Engineer: The target is a DUF4065 domain-containing protein from Acinetobacter, and the binder is a 90-residue minibinder.

Target sequence: MAYSALQVANRIIEKGREKGLYFTQMQLLKLVYIAHGWYLAVSDAPLINNQVEAWKYGPVISDLYQVVKVFGSEQIKGDLINNPVAFSDDAETVMDFVIRNYGSFSAFKLSEITHAPNTPWSETFNQDGGWAEVITNGAIQKHYRELYKQYFN

Starting binder: GISFEEMKKRLPEFREIALREIKEAKEENGGLTDDEVDDLFEELYNEYFEDVGSEVDDAWSNDTPNPEEDPENGYVDDFLTDLYREVLSL

Backbone model:
Amino acid sequence: MAYSALQVANRIIEKGREKGLYFTQMQLLKLVYIAHGWYLAVSDAPLINNQVEAWKYGPVISDLYQVVKVFGSEQIKGDLINNPVAFSDDAETVMDFVIRNYGSFSAFKLSEITHAPNTPWSETFNQDGGWAEVITNGAIQKHYRELYKQYFN
Amino acid sequence: GISFEEMKKRLPEFREIALREIKEAKEENGGLTDDEVDDLFEELYNEYFEDVGSEVDDAWSNDTPNPEEDPENGYVDDFLTDLYREVLSL
């Protein structure tokens, strides 16, 4: 069952805080996208129900951006929502994995990872009329399954 | 705040600082891992833009997907992305 990007973002903030990690809105946007990608790869289902769009400067979950952009360059210290939801064990495991492996990266590195050639973003953005186009869950899943093979083979 | 024209002047200055400092650090240490470059680049960025960091981060994050709405939109992101890739490859 898919969650909202805001619910996932809030859970990532909670988990980060437990480890002494705080995120800017730019880091958070990329971490949610990355979690969605790994979840697609390992669970064959979407983590978030929001669309991911190919903006000039990377994949963007525009619904989440509109909420978190008010933080500017500041690290987000508080909760984003008042009534957090319960997540499945699989979703919790993927978010833990993402924080462990990506949570210490700068926004620059996270942008580079998601903005590089041969990523779902680059394939979507480089097509005719590609900017602001939806990056499909299929494209994201394919990429993260290839990464899965590299990490666990 | 910082104007777009001032930002266009400050970004090349930051580039010179980042290239110099990271190259020197790589030479002094016999190289740096990508994680060490990432940490140093972030530190240099935050230090150089301390007085205007939120404005540069806002310009970098770019909240409009359509260049027709703001044709200067994305200049900062292009610049910083290219620079980051450059310092990794030093």

What does the site look like?

Analyst: It combines aromatic side chains, including Trp55, Tyr57, Tyr65 and Phe108, with charged ones, Lys56, Lys109 and Glu112. The binder meets it with helices 2, 3 and 4 and the loop between the last two. Every structure and binding effect here, however plausible, is computed rather than measured.

Engineer: Is predicted binding up, down or flat after G74E?

Analyst: Up. The binder's Gly74, in helix 4, offers only a backbone hydrogen bond to the target's Tyr57. Glutamate forms a salt bridge with target Lys56, which probably explains the gain. Binder Asp78 and Arg85 also gain hydrogen bonds to target Tyr57 and His115, respectively, while binder Leu80 loses touch with target Phe108. This design becomes the parent, the base for further edits.

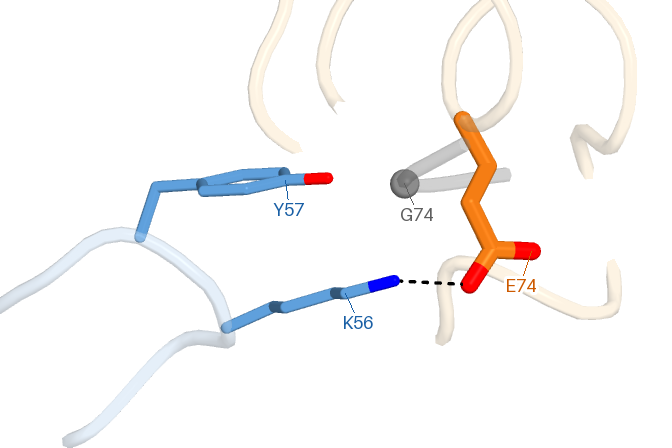
G74E beside target Lys56 and Tyr57, with the old side chain gray, the new one orange and target residues blue. These views use one predicted model apiece and draw its polar contacts as dashes; the text counts only contacts that most of the models share.

Engineer: Would D77H make it bind any differently from the parent?

Analyst: Yes, more strongly, by prediction. Both side chains rest against target Tyr57 from helix 4, but a histidine ring may suit that aromatic neighbor better than a carboxylate. Binder Glu74 and Asp78 add contacts with the same tyrosine, and binder Leu80 returns to target Phe108. The edit is kept.

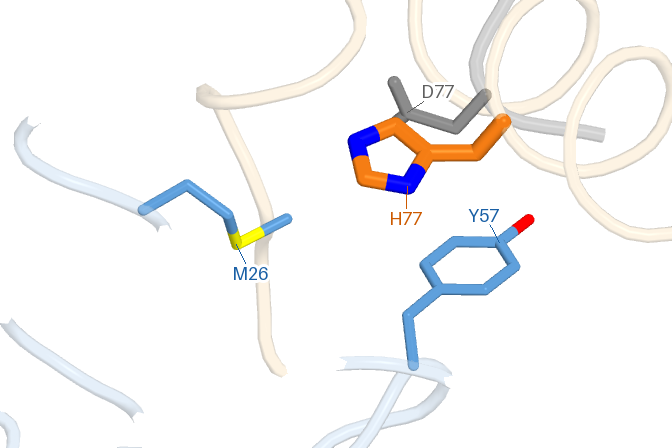
D77H with target Met26 and Tyr57.

Engineer: Does P12K+D63L count as affinity-enhancing, reducing or neutral?

Analyst: Strongly enhancing, as modelled. Binder position 12, in helix 1, has no lasting target contact either way. In the loop, Asp63 lies against target Trp55 and Tyr57, whereas leucine nestles among Met26, Trp55 and Tyr65, keeping the backbone hydrogen bond to Tyr65. Replacing a charge in this hydrophobic patch is a plausible benefit, though neither edit is tested alone. Both enter the parent.

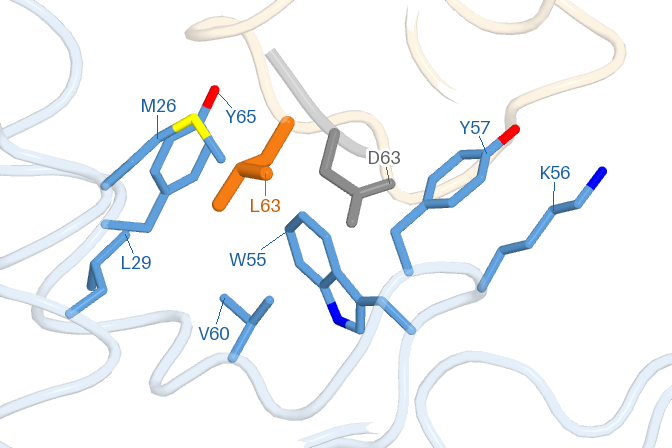
D63L among target Met26, Trp55, Tyr57, Tyr65 and their neighbors.

Engineer: What is the expected effect of E42D on binding?

Analyst: Essentially none is expected. Either acid touches target Ser106 from helix 2, so the exact length seems unimportant. The parent keeps Glu42.

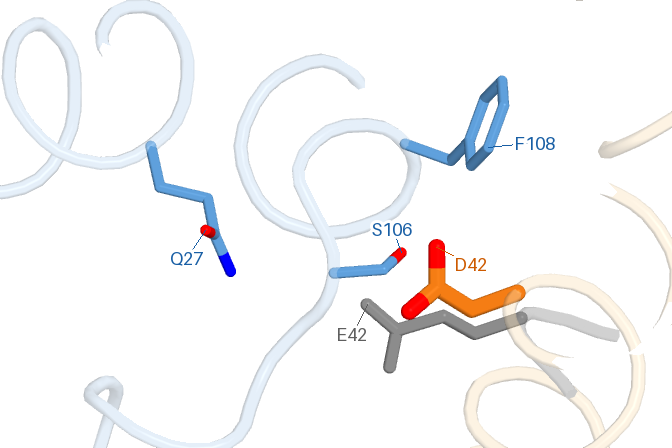
E42D with target Gln27, Ser106 and Phe108.

Engineer: Up, down or flat after S61I+N62L?

Analyst: Predicted binding is far down. Binder Ser61, in helix 3, makes a backbone hydrogen bond to target Gln25 and touches Gly72 and Ser73; isoleucine leans on Gln25 and Met26 instead. In the loop, Asn62 hydrogen-bonds to target Tyr65, which leucine only grazes. Binder Asp78 also loses its salt bridge to target Lys56. These polar losses may be responsible, and both edits are dropped.

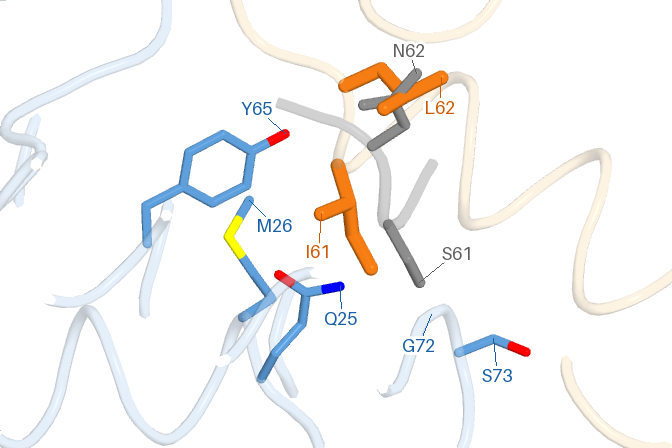
S61I+N62L with target Gln25, Met26, Tyr65, Gly72 and Ser73.

Engineer: Would the T64W design bind any differently from the parent?

Analyst: Yes, it is predicted to bind more weakly. The binder's loop residue Thr64 just brushes target Trp55, and the much larger tryptophan makes only glancing contact with Trp55 and Tyr65. The contacts don't explain the drop. Threonine stays.

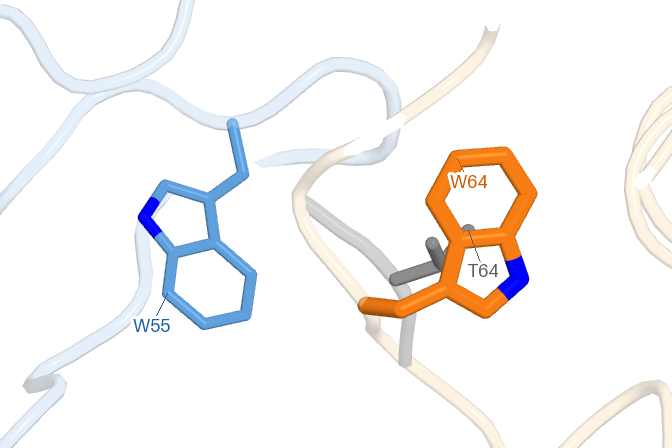
T64W beside target Trp55.

Engineer: How would you categorize R85M?

Analyst: As affinity-reducing, in the prediction. From helix 4, Arg85 forms a salt bridge with target Glu112 and a hydrogen bond with His115. Methionine still touches Glu112 but makes neither bond, and a new contact between binder Glu68 and target Trp131 apparently cannot compensate. The parent keeps arginine.

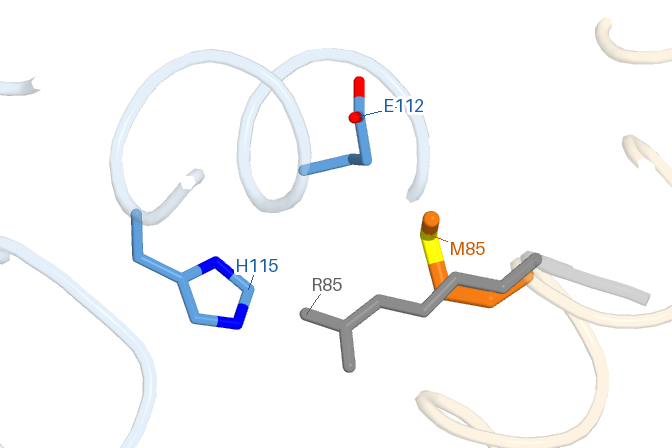
R85M with target Glu112 and His115.

Engineer: In short, what should E42N do to binding?

Analyst: It is expected to diminish it greatly. Binder Glu42 rests against target Ser106, and asparagine hydrogen-bonds to it, so the contacts show no obvious loss. Since aspartate is tolerated and its neutral counterpart is not, I infer that negative charge matters here, even without a salt bridge. The edit is discarded.

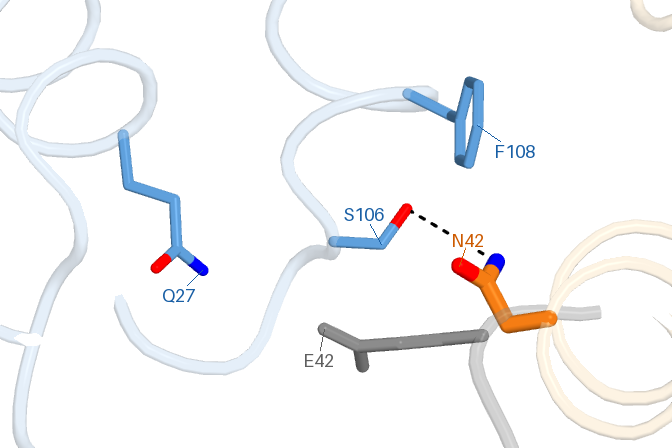
E42N with target Gln27, Ser106 and Phe108.

Engineer: Is binding up, down or flat with D35F+D38S?

Analyst: Sharply down, as computed. In helix 2, Asp35 forms a salt bridge with target Lys109, while phenylalanine lies against target Ser104 and Phe105. Serine at binder position 38 keeps a hydrogen bond to target Ser106 and contact with Lys109, but loses aspartate's bond to the Ser106 backbone. Removing both acids near a lysine is probably costly, though their shares are unclear. The parent stands.

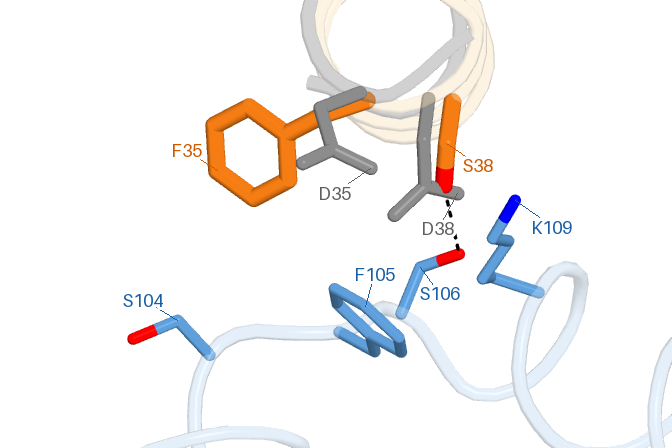
D35F+D38S with target Ser104, Phe105, Ser106 and Lys109.

Engineer: Would Y45W+Y84F change how well the parent binds?

Analyst: Yes, predicted binding is much weaker. Tyr45 in helix 2 and Tyr84 in helix 4 both press against target Phe108. The new tryptophan finds no stable contact, and the phenylalanine keeps target Phe108 and Glu112 but loses Lys109. The binder also shifts, breaking contacts made by its Ser61 and Asn62. Either edit could be responsible, and neither is kept.

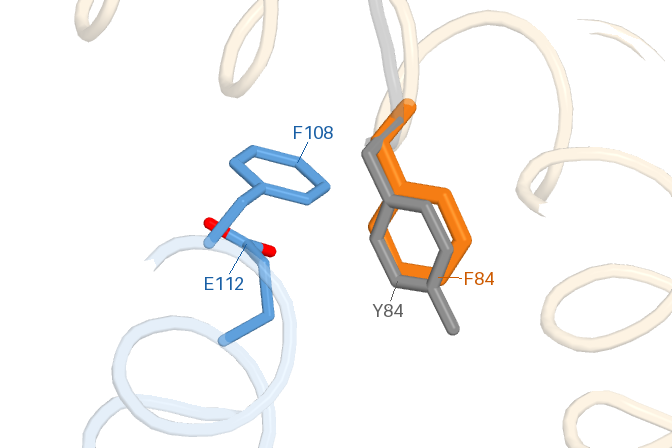
Y84F with target Phe108 and Glu112, the old binder overlaid on the new pose.

Engineer: Is S61V enhancing, reducing or neutral for affinity?

Analyst: About neutral, by prediction. Valine preserves serine's backbone hydrogen bond to target Gln25 and its contacts with Gly72 and Ser73, and adds Met26. That gain may be offset as binder Asp57 leaves target Ser73 and binder Asp78 loses its salt bridge to target Lys56. Serine stays.

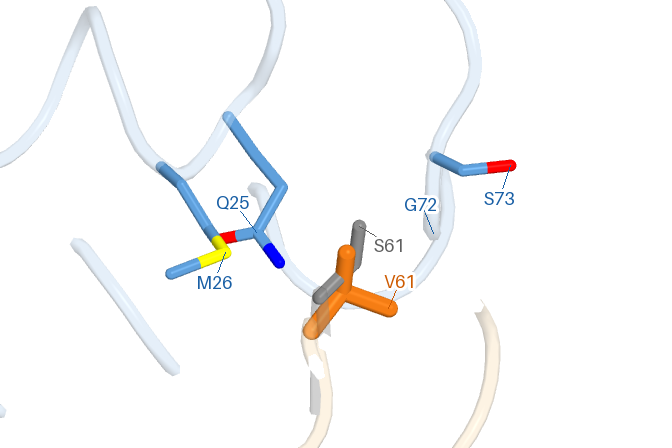
S61V with target Gln25, Met26, Gly72 and Ser73.

Engineer: What effect is expected from F41D+P65M?

Analyst: Binding is expected to fall steeply. In the parent, Phe41 of helix 2 meets target Phe108, and the loop's Pro65 meets target Trp55. This design cannot be placed reliably on the target, so its contacts are unknown. A charge at an aromatic contact or a looser loop could each do harm. Both edits are dropped.

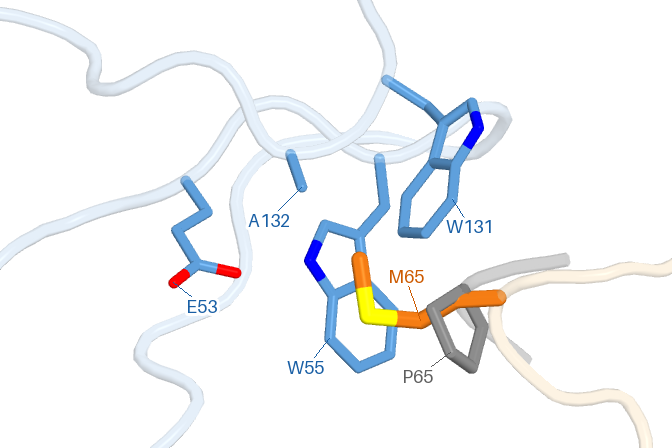
P65M overlaid on the parent's pose, with target Glu53, Trp55, Trp131 and Ala132.

Engineer: And D38E: up, down or flat?

Analyst: Far down, in the prediction. Binder Asp38 hydrogen-bonds to both the backbone and side chain of target Ser106. Glutamate gives up those bonds for a salt bridge with target Lys109, and contacts around target Ser73 rearrange. With charge unchanged, aspartate's shorter reach seems to be what fits. It stays in the parent.

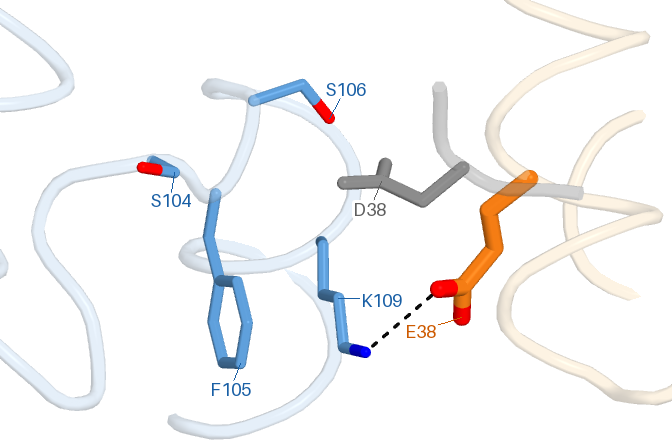
D38E with target Ser104, Phe105, Ser106 and Lys109.

Engineer: Would H77V leave binding any different from the parent's?

Analyst: Yes, weaker, as modelled. Valine still touches target Tyr57, but binder Trp60, Ser61 and Asn62 lose contacts with target Met26, Ser73 and Tyr65, respectively. Histidine outperforms both aspartate and valine, suggesting that its ring contributes something beyond removing a charge. Histidine is retained.

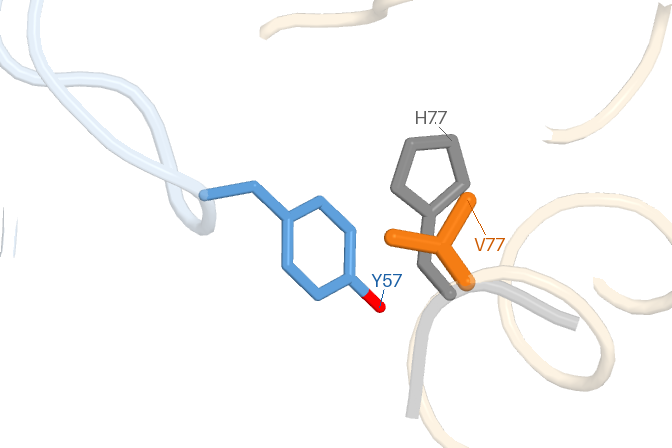
H77V beside target Tyr57.

Engineer: Which category does E42W+E74P fall into?

Analyst: It is predicted to be strongly affinity-reducing. Tryptophan extends binder position 42's contact from target Ser106 to Ala107 and Phe108, but removes the acid. Proline loses Glu74's salt bridge to target Lys56 and backbone hydrogen bond to Tyr57, and binder Asp78 loses its bonds to the same pair. Either edit may account for the fall, and the parent is unchanged.

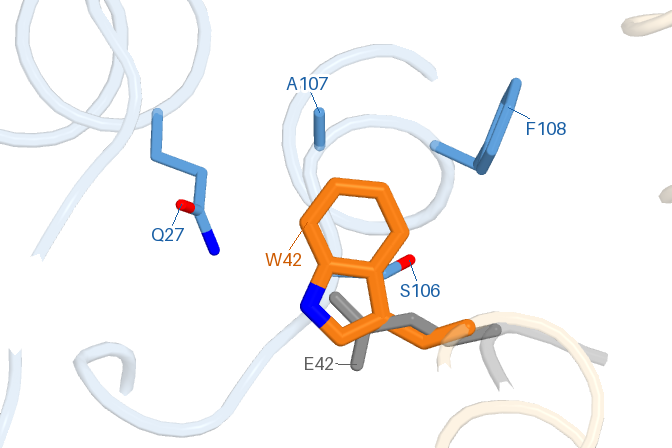
E42W with target Gln27, Ser106, Ala107 and Phe108.

Engineer: Briefly, what is E74D expected to do?

Analyst: It is expected to leave binding about the same. Aspartate keeps the salt bridge to target Lys56 and the backbone hydrogen bond to Tyr57, with some added contact to each. Either acid appears to serve, and the parent keeps Glu74.

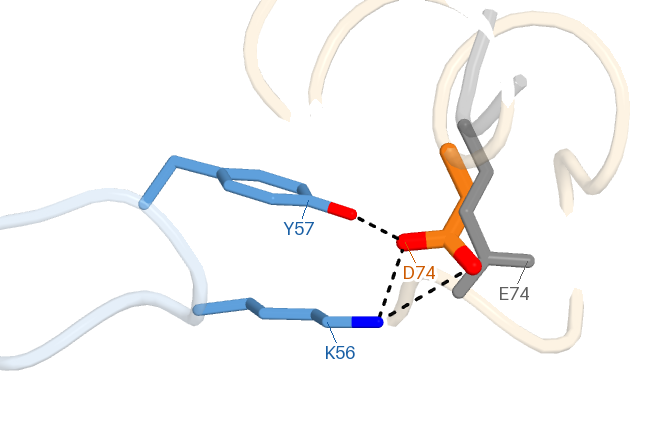
E74D with target Lys56 and Tyr57.

Engineer: Does D58H+D78Y send binding up, down or nowhere?

Analyst: A long way down, as computed. Asp58, in helix 3, hydrogen-bonds to target Ser73, whereas histidine has no consistent partner. In helix 4, tyrosine lies against target Lys56 and Tyr57 without Asp78's salt bridge and hydrogen bond. Binder Trp60 and Leu63 gain contacts, while binder Ser61 and Arg85 lose hydrogen bonds. The polar losses probably outweigh the added packing, though the edits' effects cannot be separated. Neither is kept.

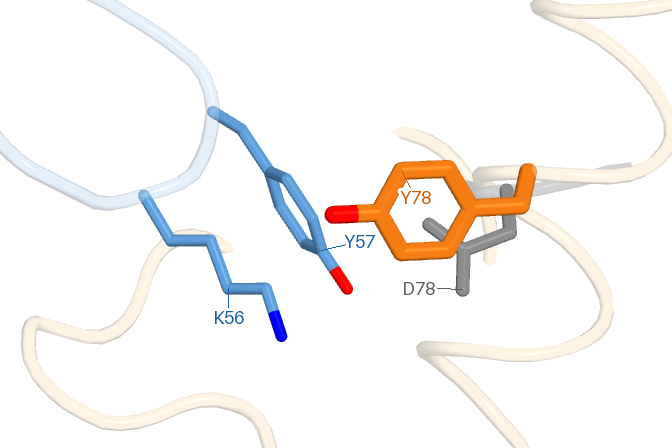
D78Y with target Lys56 and Tyr57.

Engineer: Which design is best overall?

Analyst: The one carrying P12K+D63L+G74E+D77H. It is predicted to bind far better than the start, with a confidently modelled interface.

Its sequence: GISFEEMKKRLKEFREIALREIKEAKEENGGLTDDEVDDLFEELYNEYFEDVGSEVDDAWSNLTPNPEEDPENEYVHDFLTDLYREVLSL

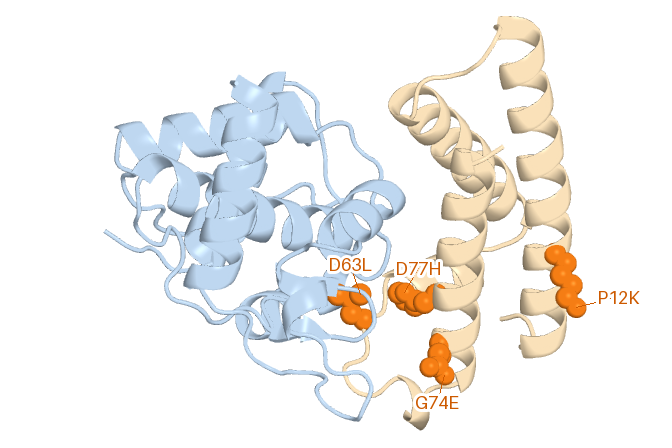
The whole final complex, with the target pale blue, the binder pale orange and side chains that differ from the start as orange spheres.

Engineer: What does this target want from a binder?

Analyst: Around target Lys56 and Tyr57, the predictions favor either acid at binder position 74 and histidine at 77. Near target Ser106, they favor aspartate specifically at 38 and either acid at 42. Arginine at 85 suits target Glu112 and His115, and position 61 accepts serine or valine.

Paired edits give less certain support for leucine at 63 against target Met26, Trp55 and Tyr65, for aspartates at 35 and 78 facing the target's lysines, and for keeping binder Phe41, Tyr45 and Tyr84 around target Phe108.

The predictions disfavor removing the charge at 42, lengthening the acid at 38, placing tryptophan at 64, and trading established salt bridges or hydrogen bonds for hydrophobic bulk.